Designing a nanobody against a PemK-like protein

The target is a PemK-like protein from Eubacteriales, possibly a single domain of it: MITEGEIWLVNFPFEENPNQFLPRPVIVLNVDLPQILSTKVTKHDPRATDRYDTPIQYWKEANLKYPSTARVSKTVPLKLSNFIHFIGRANFNDLLKIQEMYTEFFFKHM

Our starting nanobody, numbered sequentially along the chain, is: DVQLVESGGGLVQAGGSLGLSCAASGTIFSKNVVGWYRQAPGKQREMVATSSTDGRLTYADSAKGRFTISRDNAKNTVYLQMNSLKPEDTAVYYCNYASVQAYDDDDQYWGQGTQVTVSS

Backbone model:
């Protein structure tokens, strides 16, 4: 069972290049089956152009290989069939911050 | 350098079967998630099946019950057995090898693709 705060490698849909699927890490924000709301994780620093990019402070205990950023603006609903490999679990404080940023993002872009 | 070579594609009648294989060189196969993706003309590339290092298998809804992914770590080879083929399975099929934490293109490799054509 996939739960909030888990970090998974997933088949992440539909980047700017429509001819390419990329397996990518995500953090699960909310589970409302059949939809699993998930935020893309990147090894790049928060971008100055996106105020919703949120650093993952406790990336080591989450079993991430690099200091990482949650790209809150790249939050998508996924299905269980998109989930490839379990990576780890986000620290509670990181998860809470990412969820707060997503809530702000969501209401600003409704 | 990692090189991936797909084989087994071809023309087959609806209801038929094909087996695809993808051999990898230059990497430790057992440390990678392996998968099959496909792209039909005018469509986005979609996942068909994946096999993770911990034995987890995932299938697209369109493939469940008809397709079987398997891997042979000793031969660095991944397979896709496709049964009960339908014309909508017509596509170029690509194999993919990725780190269990693939962040970008540097953490994964794609083959050149093999054409599967299913005639009615």
């Amino acid at each position: 069972m996939i739960t909030e705060g888990e970090i998974w490698l997933v088949n992440f849909p539909f980047e700017e290049n429509p001819n390419q699927f990329l397996p990518r890490p995500v953090i699960v924000l909310n589970v409302d089956l059949p939809q699993i709301l998930s935020t893309k994780v990147t090894k790049h620093d928060p971008r100055a152009t996106d105020r919703y990019d949120t650093p993952i402070q406790y990336w080591k205990e989450a079993n991430l290989k690099y200091p990482s950023t949650a790209r809150v603006s790249k939050t998508v609903p996924l299905k269980l069939s998109n989930f490839i490999h379990f990576i780890g679990r986000a620290n509670f404080n990181d998860l809470l911050k990412i969820q707060e940023m997503y809530t702000e993002f969501f209401f600003k872009h409704m | 350098d990692v090189q991936l070579v797909e084989s087994g594609g071809g023309l087959v009648q609806a209801g038929g079967s094909l087996g695809l294989s993808c051999a990898a060189s230059g990497t430790i196969f057992s440390k990678n998630v392996v998968g099959w993706y496909r792209q039909a003309p005018g469509k986005q590339r979609e996942m068909v099946a994946t096999s993770s290092t911990d034995g987890r298998l995932t299938y697209a809804d369109s493939a469940k019950g008809r397709f079987t992914i398997s891997r042979d770590n000793a031969k660095n080879t991944v397979y896709l057995q496709m049964n009960s083929l339908k014309p909508e399975d017509t596509a170029v099929y690509y194999c993919n090898y990725a780190s269990v934490q693939a962040y970008d293109d540097d953490d994964q490799y794609w083959g050149q693709g093999t054409q599967v054509t299913v005639s009615s």

Every structure and binding outcome here is a computer prediction, and none has been measured.

We begin in the binder's CDR3, with tyrosine 103 to phenylalanine. The model says this strengthens the interface. Both rings lie against the target's Pro25, Val41, Thr42, Lys43 and Tyr66. Removing the hydroxyl costs a hydrogen bond to the target's Ser68, while the binder's Thr58 gains one to the backbone of target Phe83. The site seems to value the ring over its polar tip. This mutant becomes the baseline, the best design so far, on which we build.

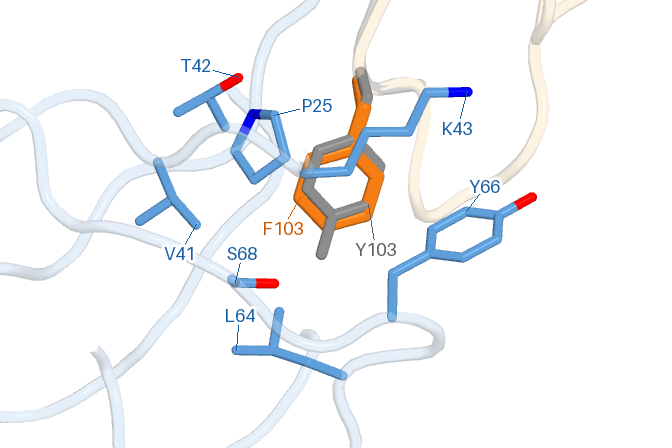
Tyrosine 103 to phenylalanine, with the old side chain gray, the new one orange, and target residues including Pro25, Tyr66 and Ser68 blue. In every panel, a dashed line is a polar contact in that particular model; the text goes by what most predictions agree on, which may be fewer bonds.

Carrying valine 33 to proline in CDR1 and aspartate 105 to glutamate in CDR3, the binder is predicted to be severely impaired. In the baseline, Val33 rests on the target's Leu9 and Ile84, and Asp105 forms a salt bridge with its Arg24. The mutant has no reliable placement on the target. Proline may distort the backbone, or glutamate may be too long; we cannot separate the two, and we keep neither.

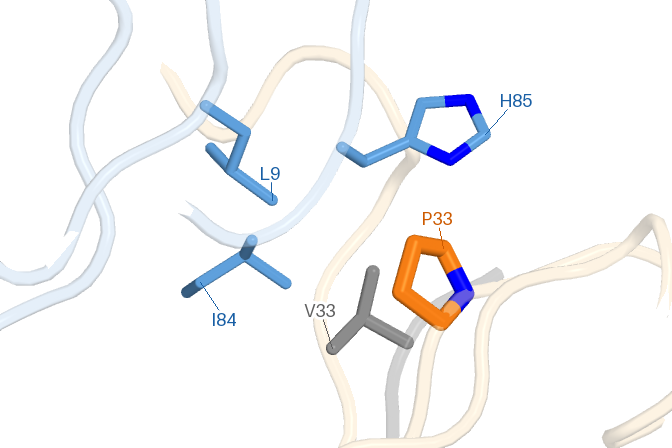
Valine 33 to proline, with the target's Leu9, Ile84 and His85.

Looking at tyrosine 59 to glutamine in CDR2, the predicted verdict is neutral. Either side chain only grazes the target's Ser81, so little seems to depend on this ring. The neighboring Thr58 loses its contacts with target Ser81 and Phe83 at no evident cost. The baseline stands.

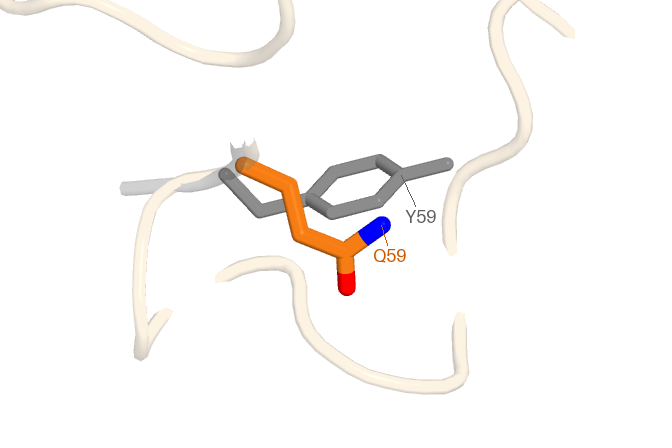
Tyrosine 59 to glutamine, with no target residue near enough to draw.

Next comes serine 99 to lysine in CDR3, which the model says strengthens the interface. Serine only brushes the target's Leu9 and Lys65, and lysine only brushes Leu9. Elsewhere, the binder's Tyr37 and Ala98 settle onto target Pro23, while its Asp54 loses a hydrogen bond to target His85. The benefit may be indirect, through how the loop sits. Lys99 joins the baseline.

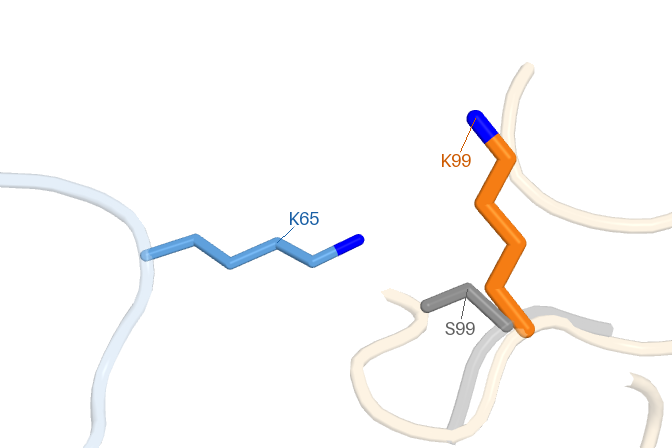
Serine 99 to lysine, with the target's Lys65.

With phenylalanine 103 back to tyrosine, the binder's predicted binding is impaired. The ring meets the same target residues, but this time the hydroxyl makes no bond to Ser68, and the binder's Tyr37 comes off target Pro23. A polar group entering a snug site without a partner would plausibly be a burden. We keep Phe103.

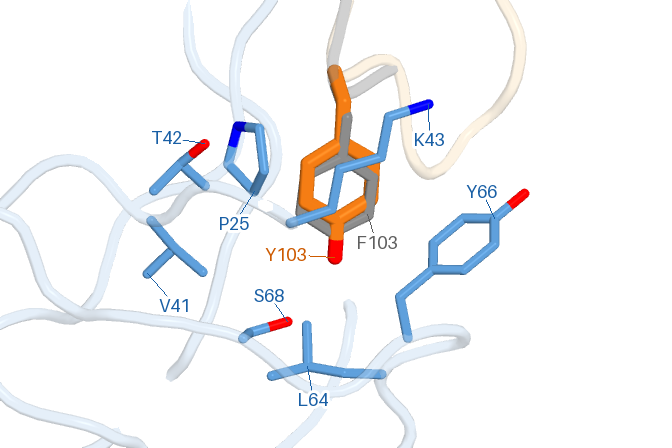
Phenylalanine 103 to tyrosine, with the target's Pro25, Val41, Tyr66 and Ser68.

For serine 52 to tyrosine in CDR2, the computed verdict is strongly unfavorable. The small serine forms a hydrogen bond with His85, on a target strand. With tyrosine, the model cannot settle on a bound arrangement, probably because there is no room for a ring so close to that strand. Ser52 stays.

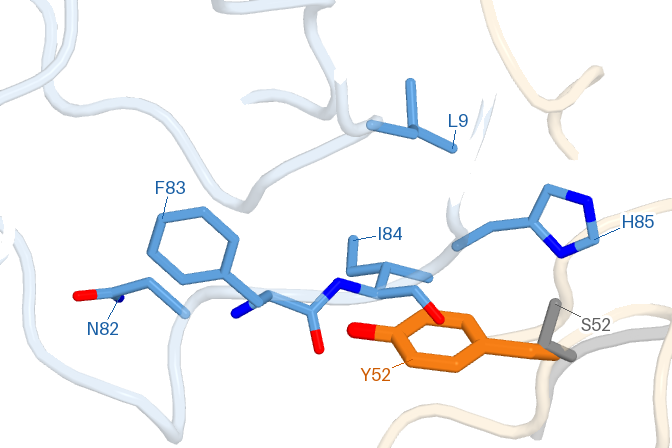
Serine 52 to tyrosine, laid onto the earlier design's pose, with the target's Phe83, Ile84 and His85.

Now take two CDR3 mutations, phenylalanine 103 to aspartate and aspartate 105 to leucine. The model says they greatly weaken the interface. Asp103 contacts only the target's Lys43, giving up the ring's broad packing. Leu105 leans on target Gln20 and cannot replace the salt bridge to Arg24. A new bridge from the binder's Asp107 to target Lys43 does not rescue the pair. Either loss could be responsible, and the baseline is unchanged.

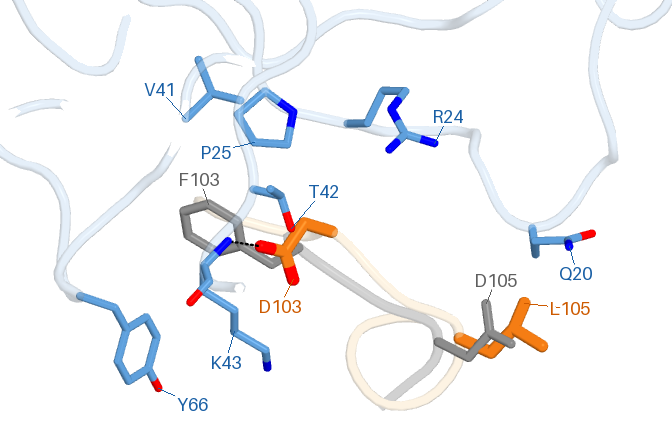
Phenylalanine 103 to aspartate and aspartate 105 to leucine, with the target's Gln20, Arg24, Lys43 and Tyr66.

Carrying threonine 50 to methionine and aspartate 54 to tyrosine, both in CDR2, the binder is predicted to improve. Methionine lies on the target's Ile84, as threonine did. Tyr54 reaches beyond aspartate's contact with target His85 to Phe86, packing against it and hydrogen bonding to its backbone. Around His85, the binder's Thr53 gains a hydrogen bond, Ser52 trades its own for packing, and Val33 moves into contact. This fuller coverage of the strand may explain the gain, though we cannot divide the credit. Both mutations enter the baseline.

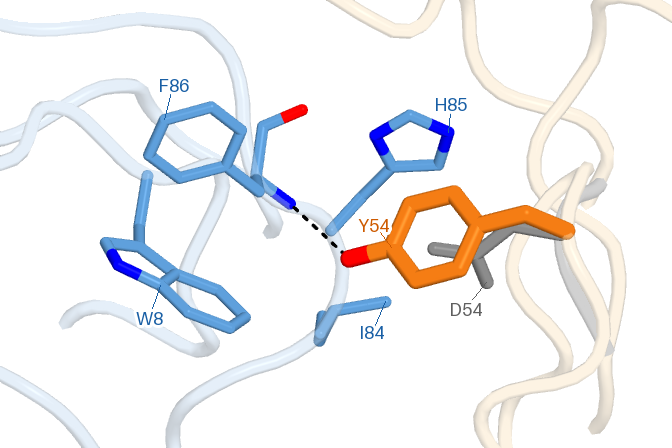
Aspartate 54 to tyrosine, with the target's Trp8, Ile84, His85 and Phe86.

Looking at valine 34 to alanine in CDR1 with methionine 50 to tryptophan, the predicted verdict is neutral. Position 34 makes no lasting target contact either way. Tryptophan keeps the target's Ile84 and reaches its Pro23, but the binder's Tyr37 loses its packing on that proline and Gln108 its bond to the backbone. This looks like an even exchange, and we keep the baseline.

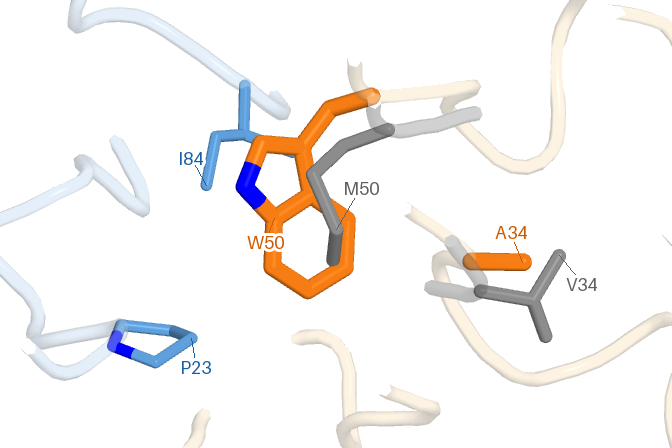
Methionine 50 to tryptophan and valine 34 to alanine, with the target's Pro23 and Ile84.

The model says threonine 53 to leucine, in CDR2, weakens the interface. Leucine still touches the target's His85, but it has no hydroxyl to make threonine's hydrogen bond. The binder's Tyr54 also loses its bond to the backbone of target Phe86. These neighboring polar contacts appear to support each other, so Thr53 stays.

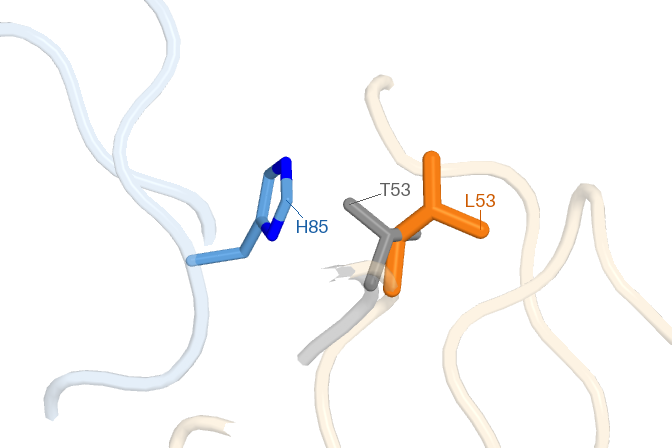
Threonine 53 to leucine, with the target's His85.

With aspartate 104 to serine in CDR3, predicted binding is essentially unchanged. The salt bridge to the target's Lys43 disappears, and serine only skims its Arg24. A surface salt bridge can be worth little when water serves both charges nearly as well, which may be the case here. The baseline keeps Asp104.

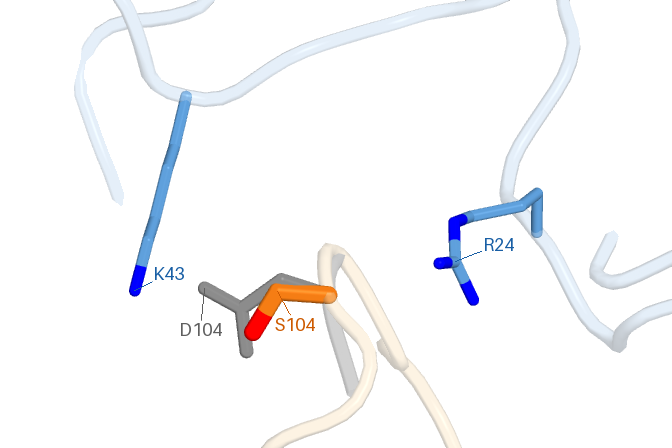
Aspartate 104 to serine, with the target's Arg24 and Lys43.

For valine 100 to tyrosine with aspartate 105 to glutamine, both in CDR3, the computed verdict is unfavorable. Tyrosine adds the target's Ile87 to valine's contact with His85. Glutamine, being uncharged, gives up the salt bridge to target Arg24, and the binder's Gln108 lets go of target Pro23. The lost charge is a plausible cause, but the bulkier ring could also be responsible. Neither goes forward.

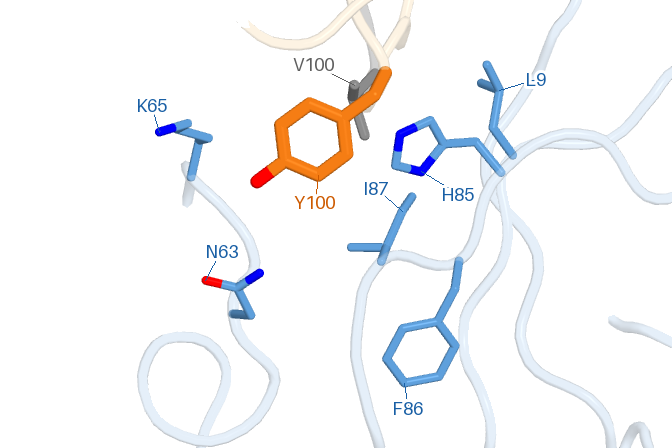
Valine 100 to tyrosine, with the target's Leu9, His85 and Ile87.

Here is valine 34 to alanine on its own, and the model says it leaves the interface intact. Neither residue has a stable contact with the target. That suggests the earlier pairing with Trp50 was not hiding two large, opposing effects. The baseline stands.

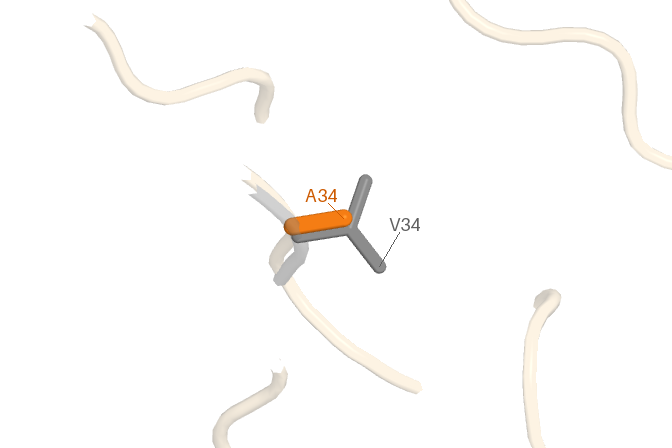
Valine 34 to alanine, with no target residue within drawing range.

Carrying lysine 99 back to serine, the binder is predicted to be impaired. Both residues scarcely reach the target's Leu9, yet the binder's Thr53 loses its hydrogen bond to target His85. Lysine is thus preferred in two backgrounds, for reasons its direct contacts do not explain. We retain it.

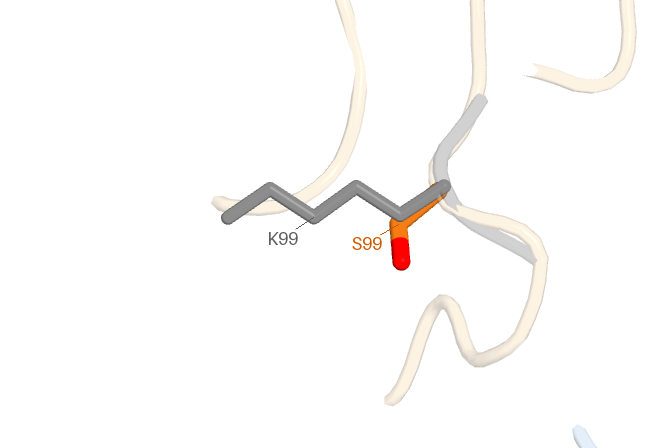
Lysine 99 to serine, with no target residue close enough to show.

Looking at tyrosine 54 to phenylalanine, the predicted verdict is unfavorable. Without the hydroxyl, the ring stays on the target's His85 but loses both the packing and the backbone bond at Phe86. The binder's Thr53 loses its bond to His85 too. In contrast to position 103, the hydroxyl here seems to hold the ring in place. Tyr54 stays.

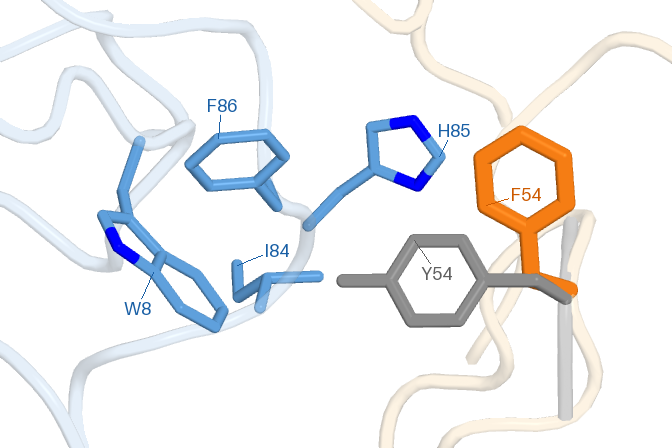
Tyrosine 54 to phenylalanine, with the target's His85 and Phe86.

The model says threonine 58 to isoleucine, in CDR2, leaves the interface about as strong. Threonine touches the target's Ser81 and bonds to the backbone of its Phe83. Isoleucine instead nestles against Phe83 and Ile84, while the binder's Arg56 gains a bond to the backbone of target Leu80. The new contacts apparently offset the old, and the baseline is unchanged.

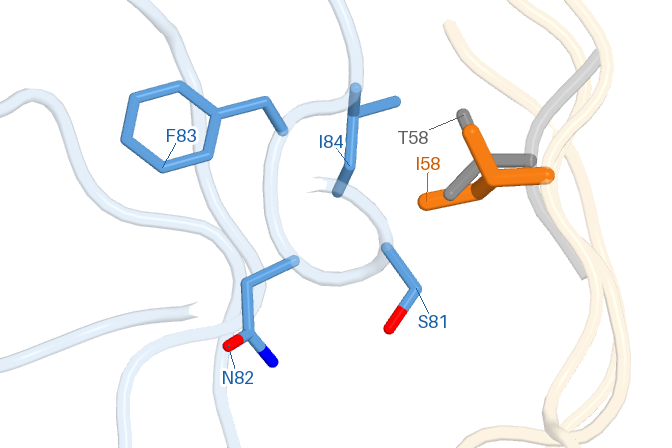
Threonine 58 to isoleucine, with the target's Ser81, Phe83 and Ile84.

With valine 33 to threonine and phenylalanine 103 to tyrosine, predicted binding is severely impaired. The baseline's Val33 sits against the target's Leu9, Ile84 and His85, and Phe103 fills its site by Pro25 and Tyr66; the mutant yields no trustworthy complex. Each mutation brings a hydroxyl into a largely nonpolar contact. Tyr103 alone did less harm in an earlier baseline, so Thr33 probably contributes, though it is not tested alone. We keep neither.

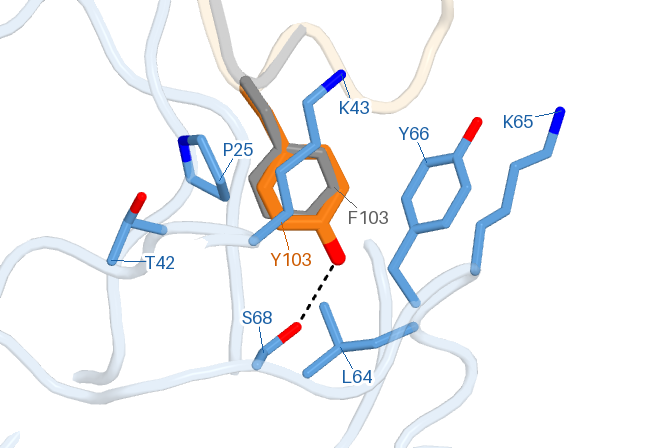
Phenylalanine 103 to tyrosine, with the target's Pro25, Lys43, Tyr66 and Ser68.

For tyrosine 59 to aspartate with aspartate 104 to serine, the computed verdict is unfavorable. Position 59 still only grazes the target's Ser81, and Ser104 again gives up the bridge to target Lys43. Since Ser104 alone was neutral, suspicion falls on Asp59 or the combination, though the contacts do not show why. The baseline stands.

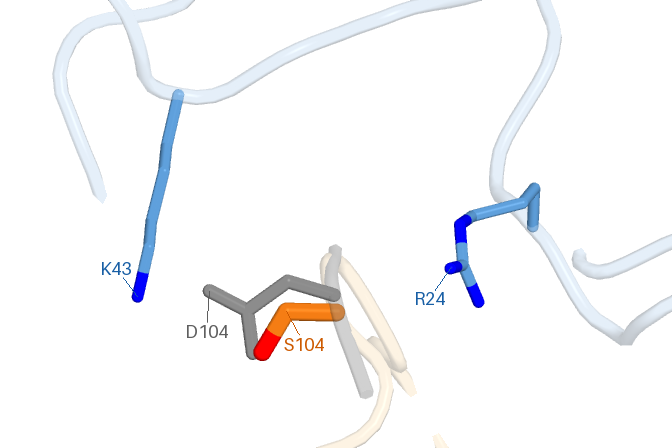
Aspartate 104 to serine, with the target's Arg24 and Lys43.

Our best design therefore carries threonine 50 to methionine, aspartate 54 to tyrosine, serine 99 to lysine and tyrosine 103 to phenylalanine. Its interface is modelled with confidence, and it is predicted to bind far better than the starting nanobody.

Its sequence is: DVQLVESGGGLVQAGGSLGLSCAASGTIFSKNVVGWYRQAPGKQREMVAMSSTYGRLTYADSAKGRFTISRDNAKNTVYLQMNSLKPEDTAVYYCNYAKVQAFDDDDQYWGQGTQVTVSS

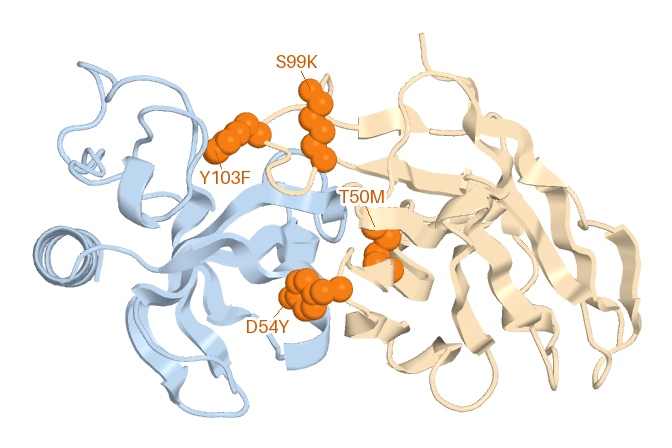
The final complex, with the target pale blue, the binder pale orange, and side chains that differ from the start as orange spheres.

So what does this target want? The predictions favor a binder that covers two patches. Against the target strand from Ile84 to Phe86, they favor a nonpolar valine at binder position 33, methionine or tryptophan at 50, a small residue at 52, and hydroxyls with bonding partners at Thr53 and Tyr54. At the patch around target Pro25, Val41 and Tyr66, they favor a plain phenylalanine ring at 103. They also favor lysine at 99, and probably aspartate at 105 facing target Arg24, although that aspartate is only ever changed alongside another residue.

Binder positions 34, 58, 59 and 104 tolerate the single mutations tried. The predictions argue against a bulky ring at 52, a polar group at 103, removing the hydroxyl at 53 or 54, and pairing Asp59 with Ser104, and more tentatively against proline or threonine at 33.